# Substitutions in a minibinder against bacterial ribosomal protein uL18

A phenylalanine on a strand is the only aromatic residue at the site studied here on uL18, a protein of the bacterial large ribosomal subunit. The site continues through a loop to helices bearing both aliphatic and charged side chains. All structures and effects described here were predicted, and none was measured.

Target sequence: MKKQSKLQRKRRVRAKVSGTSTRPRLSVFRSSKFIYAQIIDDTKSKTLVSFSSRNLPAKVAKIAKTEVAGLVGEELAKRAKRKKITKVVFDRGSYKYHGRIEALAEGARKGGLKF

Starting minibinder, 94 residues: SNPYGEEAYKNPKVQKEVYEILDTMIEFMEKNGTENDKKIIKEIIDKLKEALKKGDKEELEKLKEELEKLKDGKSPLVVLHIKVLILLIKRLLQ

Modelled complex:
């Protein structure tokens, strides 16, 4: 119980962020090559908006990973605004709030999302 | 910070690196873009290459402003490419 439950508790202790129809969840995913973000209505299990750096060659994205993450966030936010989505709850997942994750979040704010 | 240094648009090494980036973007667009996407991006890249070849700061500034207006209403593929091209021009002009 103690040894295995410490690992299970660490996973459970990380609060699961949930979104609603009026304040959906901004979820981020980062791989070695790409960054991807989506806005999810968890009450309907539905992705409302998504955008990713897969729209660029990986070699090009590498020259400016942090800036590209910011551009992805900004464009996601503009597309969300067209769908009347302005307030979200940010879900950084297991990522730290810095680097590409922070840049994406700041870009999303610049593009008009509030969180 | 600006990895290209001051007046980078005049620097032959920077010009060569940027040309390689632009060629990579064209190749990607050939494989992944619609005919309209290819036309838009190739036309922009041709203008950028010409401005760099001449070392024409004023033309680079004009192209940047044109791109800021052009990105509205384009596909995800085109919009992200235009935004990266604007970033490259800003680096060249700093």
């Amino acid at each position: 119980m103690k040894k295995q439950s410490k690992l299970q508790r660490k996973r459970r202790v990380r609060a699961k962020v949930s979104g609603t129809s009026t304040r959906p969840r901004l979820s981020v995913f980062r791989s070695s090559k790409f960054i991807y973000a989506q806005i999810i209505d968890d009450t309907k299990s539905k992705t409302l908006v998504s955008f990713s750096s897969r729209n660029l060659p990986a070699k090009v994205a590498k020259i400016a990973k942090t800036e590209v993450a910011g551009l992805v966030g900004e464009e996601l936010a503009k597309r969300a605004k067209r769908k009347k989505i302005t307030k979200v709850v940010f879900d950084r997942g297991s990522y730290k709030y810095h680097g590409r994750i922070e840049a994406l979040a700041e870009g999303a704010r610049k593009g008009g999302l509030k969180f | 910070s600006n990895p290209y240094g001051e007046e980078a648009y005049k620097n032959p090494k920077v010009q060569k690196e940027v040309y390689e980036i632009l060629d990579t973007m064209i190749e990607f667009m050939e494989k992944n873009g619609t005919e309209n996407d290819k036309k838009i991006i190739k036309e922009i890249i041709d203008k950028l290459k010409e401005a760099l070849k001449k070392g024409d700061k004023e033309e680079l500034e004009k192209l940047k402003e044109e791109l800021e207006k052009l990105k509205d209403g384009k596909s995800p593929l085109v919009v992200l490419h235009i935004k990266v091209l604007i970033l490259l021009i800003k680096r060249l002009l700093q």

In the starting model, binder helix 4 lay across target Phe51, the loop residues Asn55 and Leu56, and the helix carrying Glu67, Leu71 and Glu75. Binder helix 1 covered the target from Asn55 to Ile63. Each mutant was built on and compared with the template, meaning the best design up to that point.

## L80M

Binder Leu80, in helix 4, rested against target Phe51, Ser53, Asn55 and Leu56. Its replacement by methionine was predicted to strengthen binding, and the mutant became the template. Met80 gave up Ser53 but reached target Leu71. A flexible, unbranched side chain probably fitted better into the largely nonpolar space between strand, loop and helix.

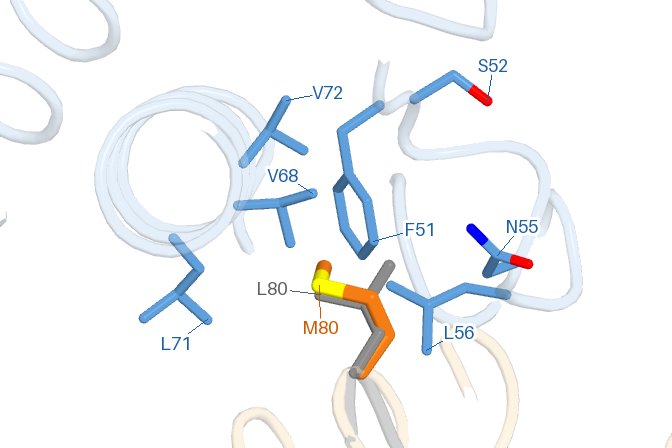
L80M is shown with the old side chain in gray, the new one in orange, and target residues including Phe51, Leu56 and Leu71 in blue. Dashes in these pictures mark polar contacts in a single prediction; the text goes by what most predictions agree on, which may be fewer bonds.

## I21K, F28A, K71R and H81F

In binder helix 1, Ile21 touched target Val60 and Ile63, while Phe28 covered target Asn55, Leu56 and Pro57. Binder Lys71 lay near target Lys78, and binder His81 hydrogen-bonded to the Asn55 backbone. Together, the substitutions were predicted to weaken binding greatly. No reliable complex emerged, so the cause was uncertain, although reduced nonpolar packing and removal of the hydrogen-bonding group were both plausible.

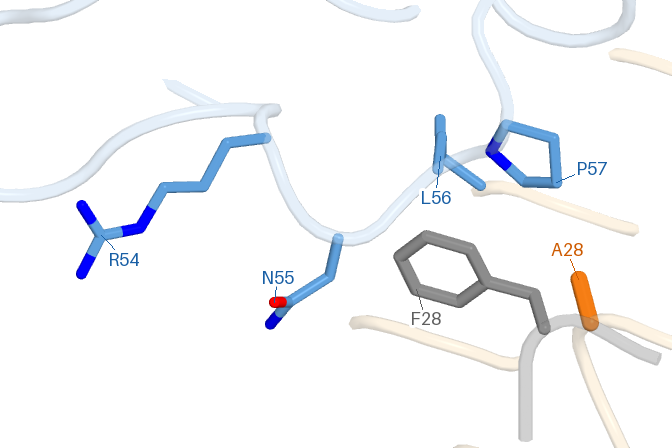
F28A is shown beside target Arg54, Asn55, Leu56 and Pro57.

## M80F

Phenylalanine replaced binder Met80, which contacted target Phe51, Asn55, Leu56 and Leu71. Predicted binding weakened sharply. The mutant could not be placed on the target with confidence, perhaps because a rigid ring could not adapt to a space that accommodated methionine or leucine.

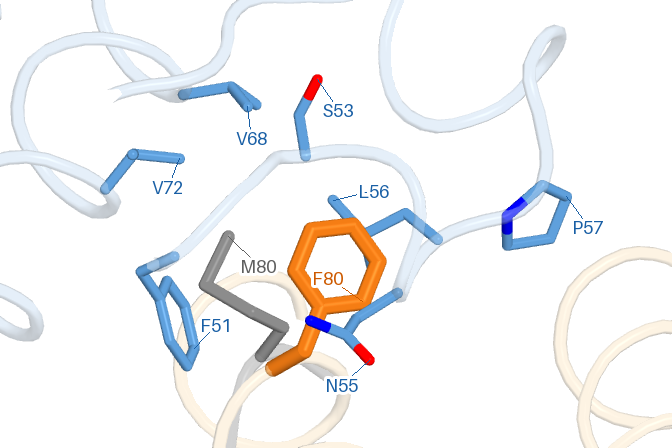
M80F is laid onto the earlier design's pose, among target residues including Phe51, Leu56 and Val72.

## H81M

Binder His81, which touched target Leu56 and hydrogen-bonded to the Asn55 backbone, was changed to methionine. This alone was predicted to weaken binding severely, and it left no dependable model of the complex. Methionine cannot donate a side-chain hydrogen bond, which suggested that the backbone of the target loop needed a polar partner.

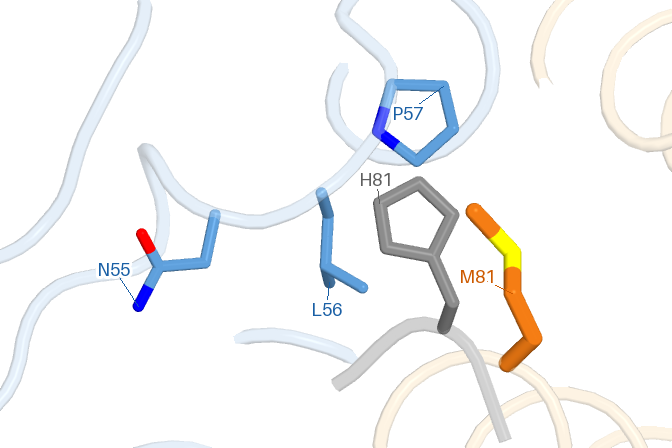
H81M appears next to target Asn55, Leu56 and Pro57.

## I21L, M80L, K83R and R91H

This mutant restored binder Leu80 and altered Ile21, the neighbor of target Val60 and Ile63. It also replaced binder Lys83, salt-bridged to target Glu74 and Glu75, and binder Arg91, salt-bridged to target Glu67. The combination was predicted to weaken binding.

Arg83 kept its salt bridges, whereas His91 offered Glu67 only a hydrogen bond. Leu80 fell short of target Leu71, and binder Leu21 and Thr24 both lacked contact with Val60. Any of these losses could have contributed.

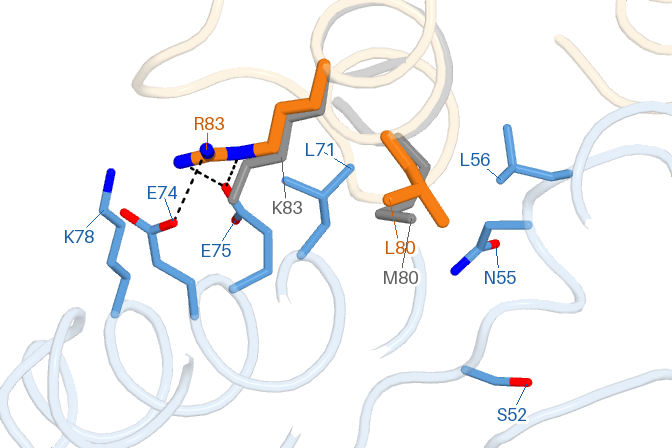
M80L and K83R are shown with target residues including Leu56, Leu71, Glu74 and Glu75.

## I21W, F28W, M80V and R91M

Tryptophans replaced binder Ile21 and Phe28, which lay along the target from Asn55 to Ile63. Binder Met80, beside target Phe51, became valine, and binder Arg91, paired with target Glu67, became methionine. Binding was predicted to be far weaker, and the binder's position was unresolved. Crowding by the large rings, a gap at position 80 and removal of the salt bridge were possible causes that could not be separated.

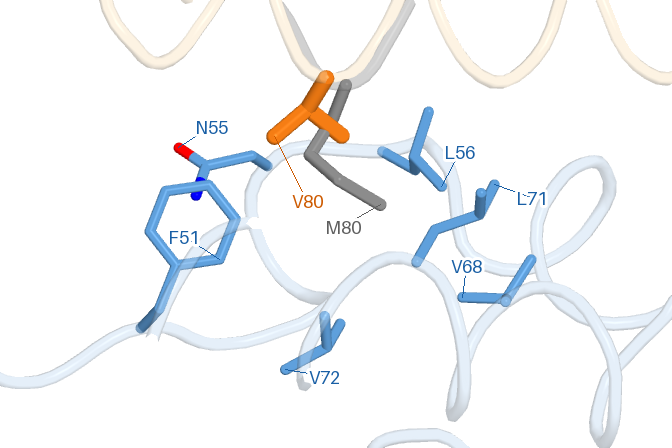
M80V is superimposed on the earlier design's pose, near target residues including Phe51, Leu56 and Leu71.

## K83E

Binder Lys83 leaned on target Leu71 and formed salt bridges with Glu74 and Glu75. Reversing its charge left predicted binding about the same, and the template was retained. Glu83 lost the salt bridges but still touched Leu71. The ion pairs therefore seemed to contribute little, as is common where water competes for charged groups.

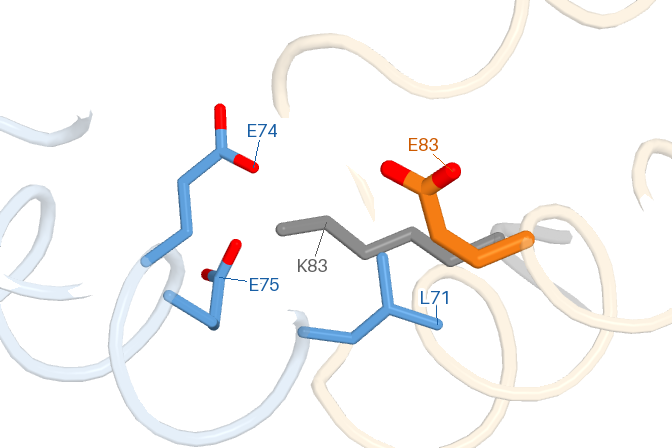
K83E is shown opposite target Leu71, Glu74 and Glu75.

## K74R

Arginine replaced Lys74, a binder loop residue that only grazed target Arg79. No appreciable change in binding was predicted, so the substitution was not kept. Arg74 made a backbone hydrogen bond to target Arg79, but this apparently added little by itself.

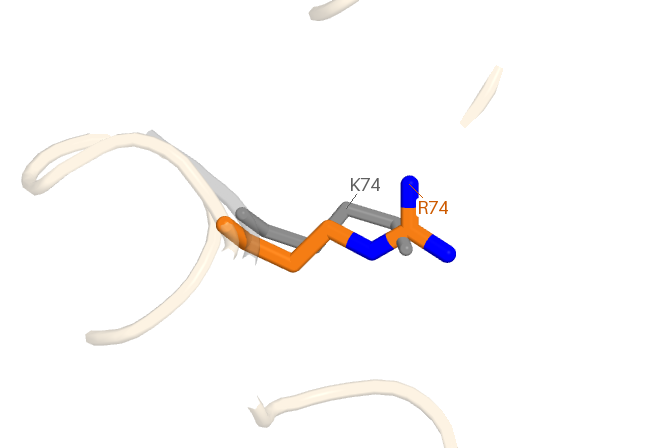
K74R is shown alone, with no target residue close enough to be drawn.

## T24I, I26V, H81N and K83L

Binder Thr24 touched target Pro57 and Val60, while binder Ile26 had no stable target contact. In helix 4, His81 bonded to the target Asn55 backbone and touched Leu56, and Lys83 met target Leu71, Glu74 and Glu75. The four substitutions were predicted to strengthen binding, and all entered the template.

Ile24 presented a fully nonpolar side chain to Pro57 and Val60, Asn81 preserved the backbone hydrogen bond, and Leu83 lay against target Phe51, Leu71 and Glu75. Among other shifts, binder Lys71 gained a salt bridge to Glu75, and Met80 traded target Leu71 for Ser53. Better hydrophobic coverage with the loop bond intact may explain the gain, but no single substitution could be credited.

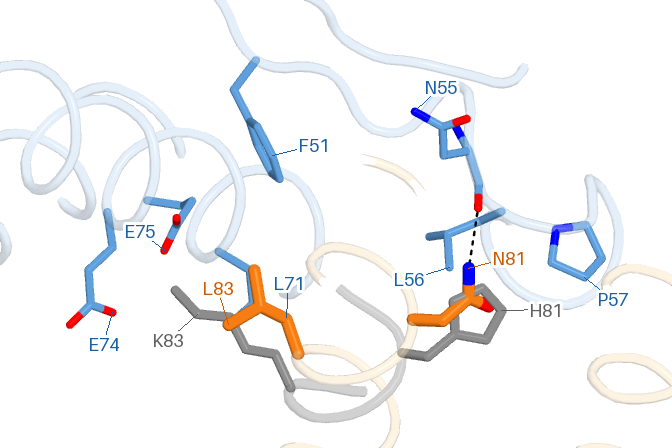
K83L and H81N are shown with target residues including Phe51, Asn55, Leu71 and Glu75.

## D72N, K74Y, V79E and M80D

In the binder loop, Asp72 and Lys74 had little or no target contact. In helix 4, Val79 touched target Phe51 and Glu75, and Met80 touched target Phe51, Ser53, Asn55 and Leu56. Changing all four was predicted to weaken binding drastically. No trustworthy complex was obtained, but carboxylates would probably be costly to bury against Phe51 and Leu56, and binder Glu79 might also repel target Glu75.

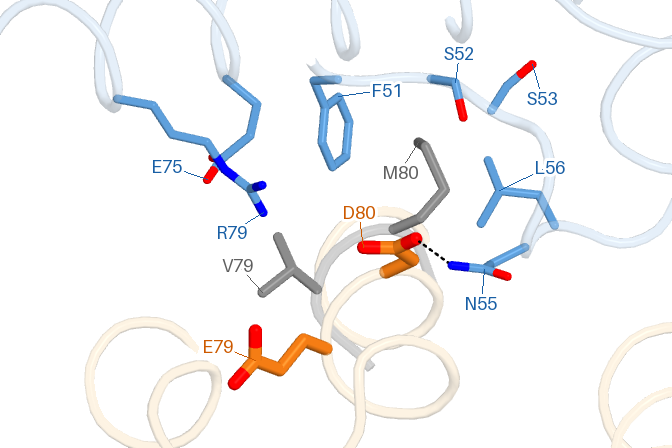
M80D and V79E appear among target residues including Phe51, Leu56, Glu75 and Arg79.

## F28K

Lysine replaced binder Phe28, whose ring covered target Asn55, Leu56 and Pro57. Predicted binding was essentially unchanged, and Phe28 stayed in the template. Lys28 touched only Pro57, and binder Met80 and Asn81 lost their contacts with Asn55. New contacts may have compensated, as binder Met25 reached target Val60 and binder Arg91 bonded to the target Ile63 backbone.

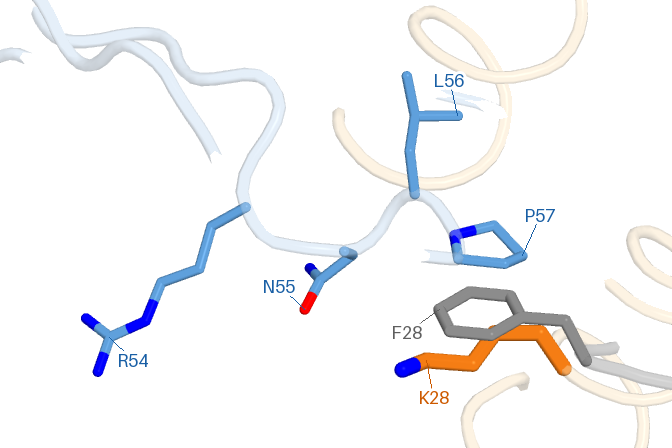
F28K is shown against the target loop from Arg54 to Pro57.

## V79T

Binder Val79, lying against target Phe51 and Glu75, became threonine. The substitution was predicted to strengthen binding and was carried forward. Thr79 kept those contacts and added a hydrogen bond to target Arg79. Binder Lys74 also gained a backbone bond to that arginine and binder Pro76 regained Phe51, although binder Lys71 lost its salt bridge. Threonine probably suited this border between nonpolar and charged surface because it combines valine's shape with a hydroxyl group.

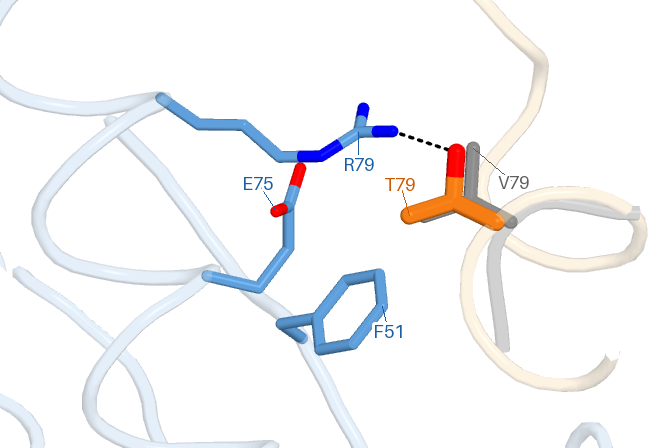
V79T is shown with target Phe51, Glu75 and Arg79.

## I21Y

Tyrosine was introduced at binder Ile21, which contacted target Val60 and Ile63. It was predicted neither to strengthen nor to weaken binding noticeably, and was not adopted. Tyr21 met the same residues, suggesting that this patch had room for a ring but offered it nothing extra.

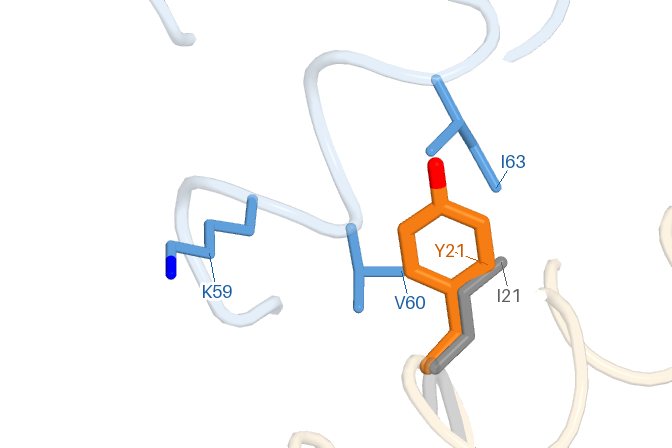
I21Y appears beside target Lys59, Val60 and Ile63.

## P76M

Binder Pro76, near the start of helix 4, sat against target Phe51. Methionine at this position was predicted to weaken binding. Met76 still touched Phe51, so the contacts did not explain the result. Proline's rigidity may have helped to shape the first turn of the helix.

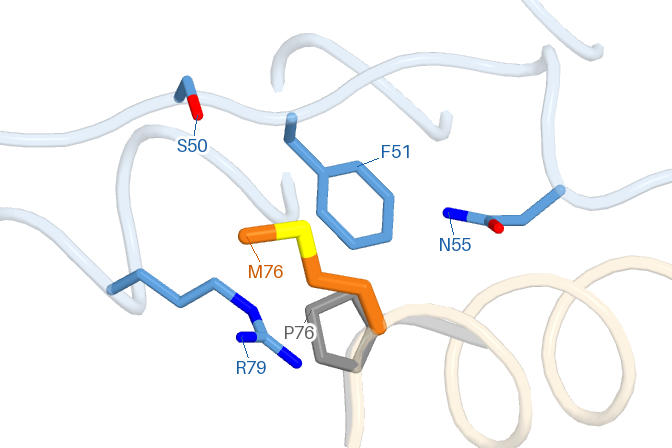
P76M is shown near target Ser50, Phe51, Asn55 and Arg79.

## I21V, K71L, V84A and L87Y

Binder Ile21 touched target Val60 and Ile63, and binder Lys71 lay near the like-charged target Lys78. In helix 4, Val84 met target Leu56, and Leu87 met target Glu67 and Leu71. A large weakening of binding was predicted for this mutant.

Val21 lost Ile63, Leu71 of the binder made no lasting contact, and Ala84 still touched Leu56. Tyr87 exchanged target Leu71 for Ala64, and binder Arg91 lost its salt bridge to Glu67. Thinner packing and the broken ion pair may have acted together.

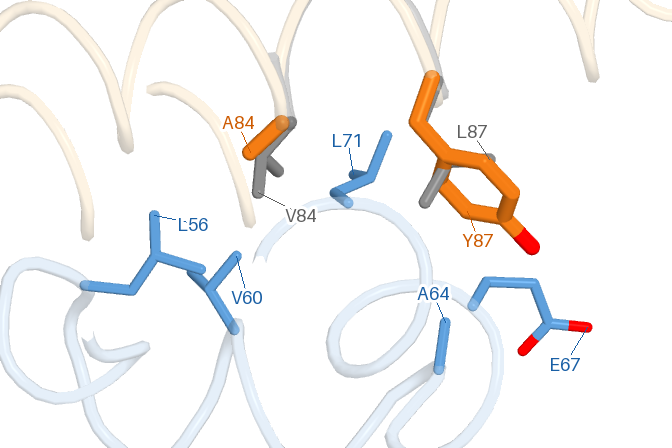
L87Y and V84A are shown with target Leu56, Val60, Ala64, Glu67 and Leu71.

## M29V, L77V, R91K and L93V

Binder Leu77 touched target Asn55, and binder Arg91 paired with target Glu67, whereas Met29 and Leu93 made no persistent contact with the target. The substitutions were predicted to weaken binding markedly. Val77 and Lys91 kept the same partners, but binder Ile24 lost target Lys59 and binder Pro76 lost target Phe51. These changes hardly accounted for so large an effect. Valine favors helices less than leucine or methionine does, so three new valines may have disturbed the binder's structure.

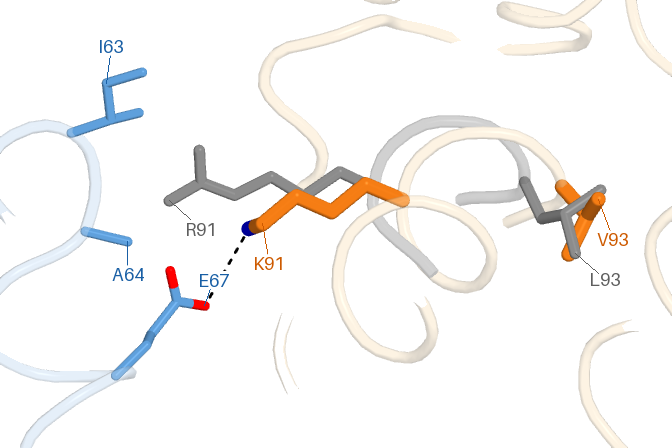
R91K and L93V appear with target Ile63, Ala64 and Glu67.

## D72Q

Glutamine replaced Asp72, a binder loop residue in marginal contact with target Arg82. Predicted binding stayed level, and the template was unchanged. Gln72 was similarly peripheral, which suggested that the negative charge had mattered little.

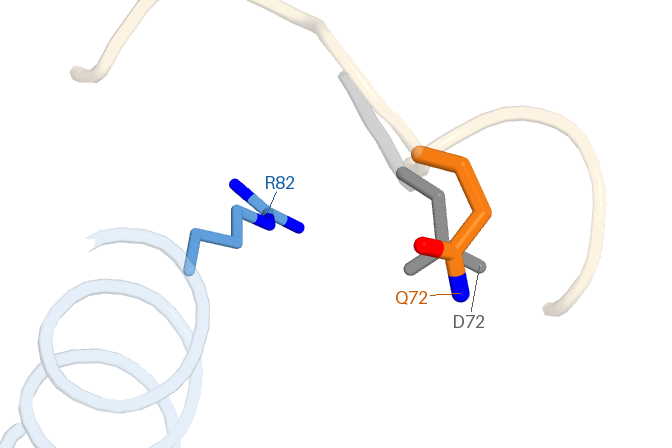
D72Q is shown near target Arg82.

## F28L

Binder Phe28, spread over target Asn55, Leu56 and Pro57, was changed to leucine. This was predicted to weaken binding greatly. Leu28 only brushed Asn55 and Pro57, and binder Met80 and Asn81 lost their hold on Asn55, while binder Arg91 gained a bond to the target Ile63 backbone. The ring may have helped to seat the loop against helix 4. However, F28K lost the same Asn55 contacts without penalty, so those losses alone did not explain the outcome.

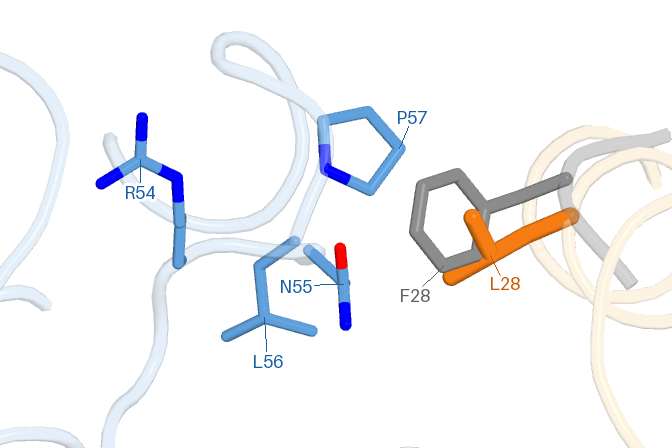
F28L is shown alongside target Arg54, Asn55, Leu56 and Pro57.

## G73E, L77Q, N81V and L83W

Binder Gly73 lay at the fringe of target Arg82, binder Leu77 and Asn81 engaged target Asn55, and binder Leu83 touched target Leu71 and Glu75. With all four replaced, binding was predicted to be much weaker.

Glu73, Gln77 and Val81 made no stable target contacts, and Trp83 lay on target Leu71 and Glu74. Binder Phe28, Thr79 and Met80 lost target Leu56, Phe51 and Asn55, respectively. Disengagement from the loop and strand probably outweighed the gains, which included a salt bridge from binder Glu20 to target Lys59.

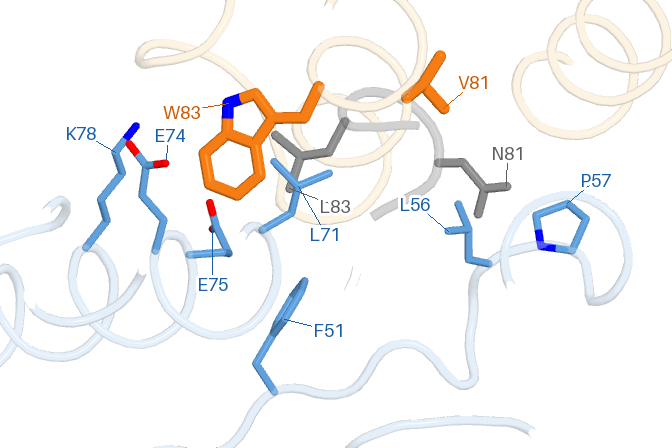
L83W and N81V are shown with target residues including Phe51, Leu56, Leu71 and Glu74.

## The resulting design

The best design was the template established by V79T, which also carried T24I, I26V, L80M, H81N and K83L. It was predicted to bind far more strongly than the starting design, and its interface was modelled with confidence.

Final sequence: SNPYGEEAYKNPKVQKEVYEILDIMVEFMEKNGTENDKKIIKEIIDKLKEALKKGDKEELEKLKEELEKLKDGKSPLVTMNILVLILLIKRLLQ

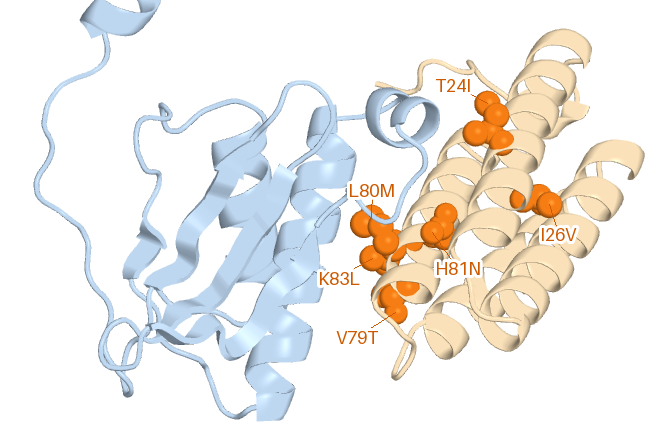
The whole final complex is shown with the target in pale blue, the binder in pale orange, and side chains that differ from the start as orange spheres.

## What the predictions favored

The predictions favored an interface centered on binder helix 4. Flexible, nonpolar methionine did best at position 80, against target Phe51 and Leu56. Position 81 appeared to need a hydrogen-bond donor, asparagine or histidine, for the target Asn55 backbone. Threonine at 79 linked target Phe51 and Arg79, and proline was preferred to methionine at 76. Binder Leu77, Leu83, Val84 and Leu87 extended the packing, and Arg91 paired with target Glu67, although their individual benefits were not isolated.

On helix 1, the favored design placed sizable hydrophobic residues at 21 and 24 around target Val60, and phenylalanine at 28 over the target loop, where lysine was tolerated but leucine was not. Salt bridges from position 83 and single substitutions at loop positions 72 and 74 made little predicted difference.

The predictions argued against phenylalanine at 80 and methionine at 81. Less directly, from combined substitutions, they also disfavored acidic residues facing target Phe51, smaller side chains in the nonpolar contacts, and several added valines in the binder's helices.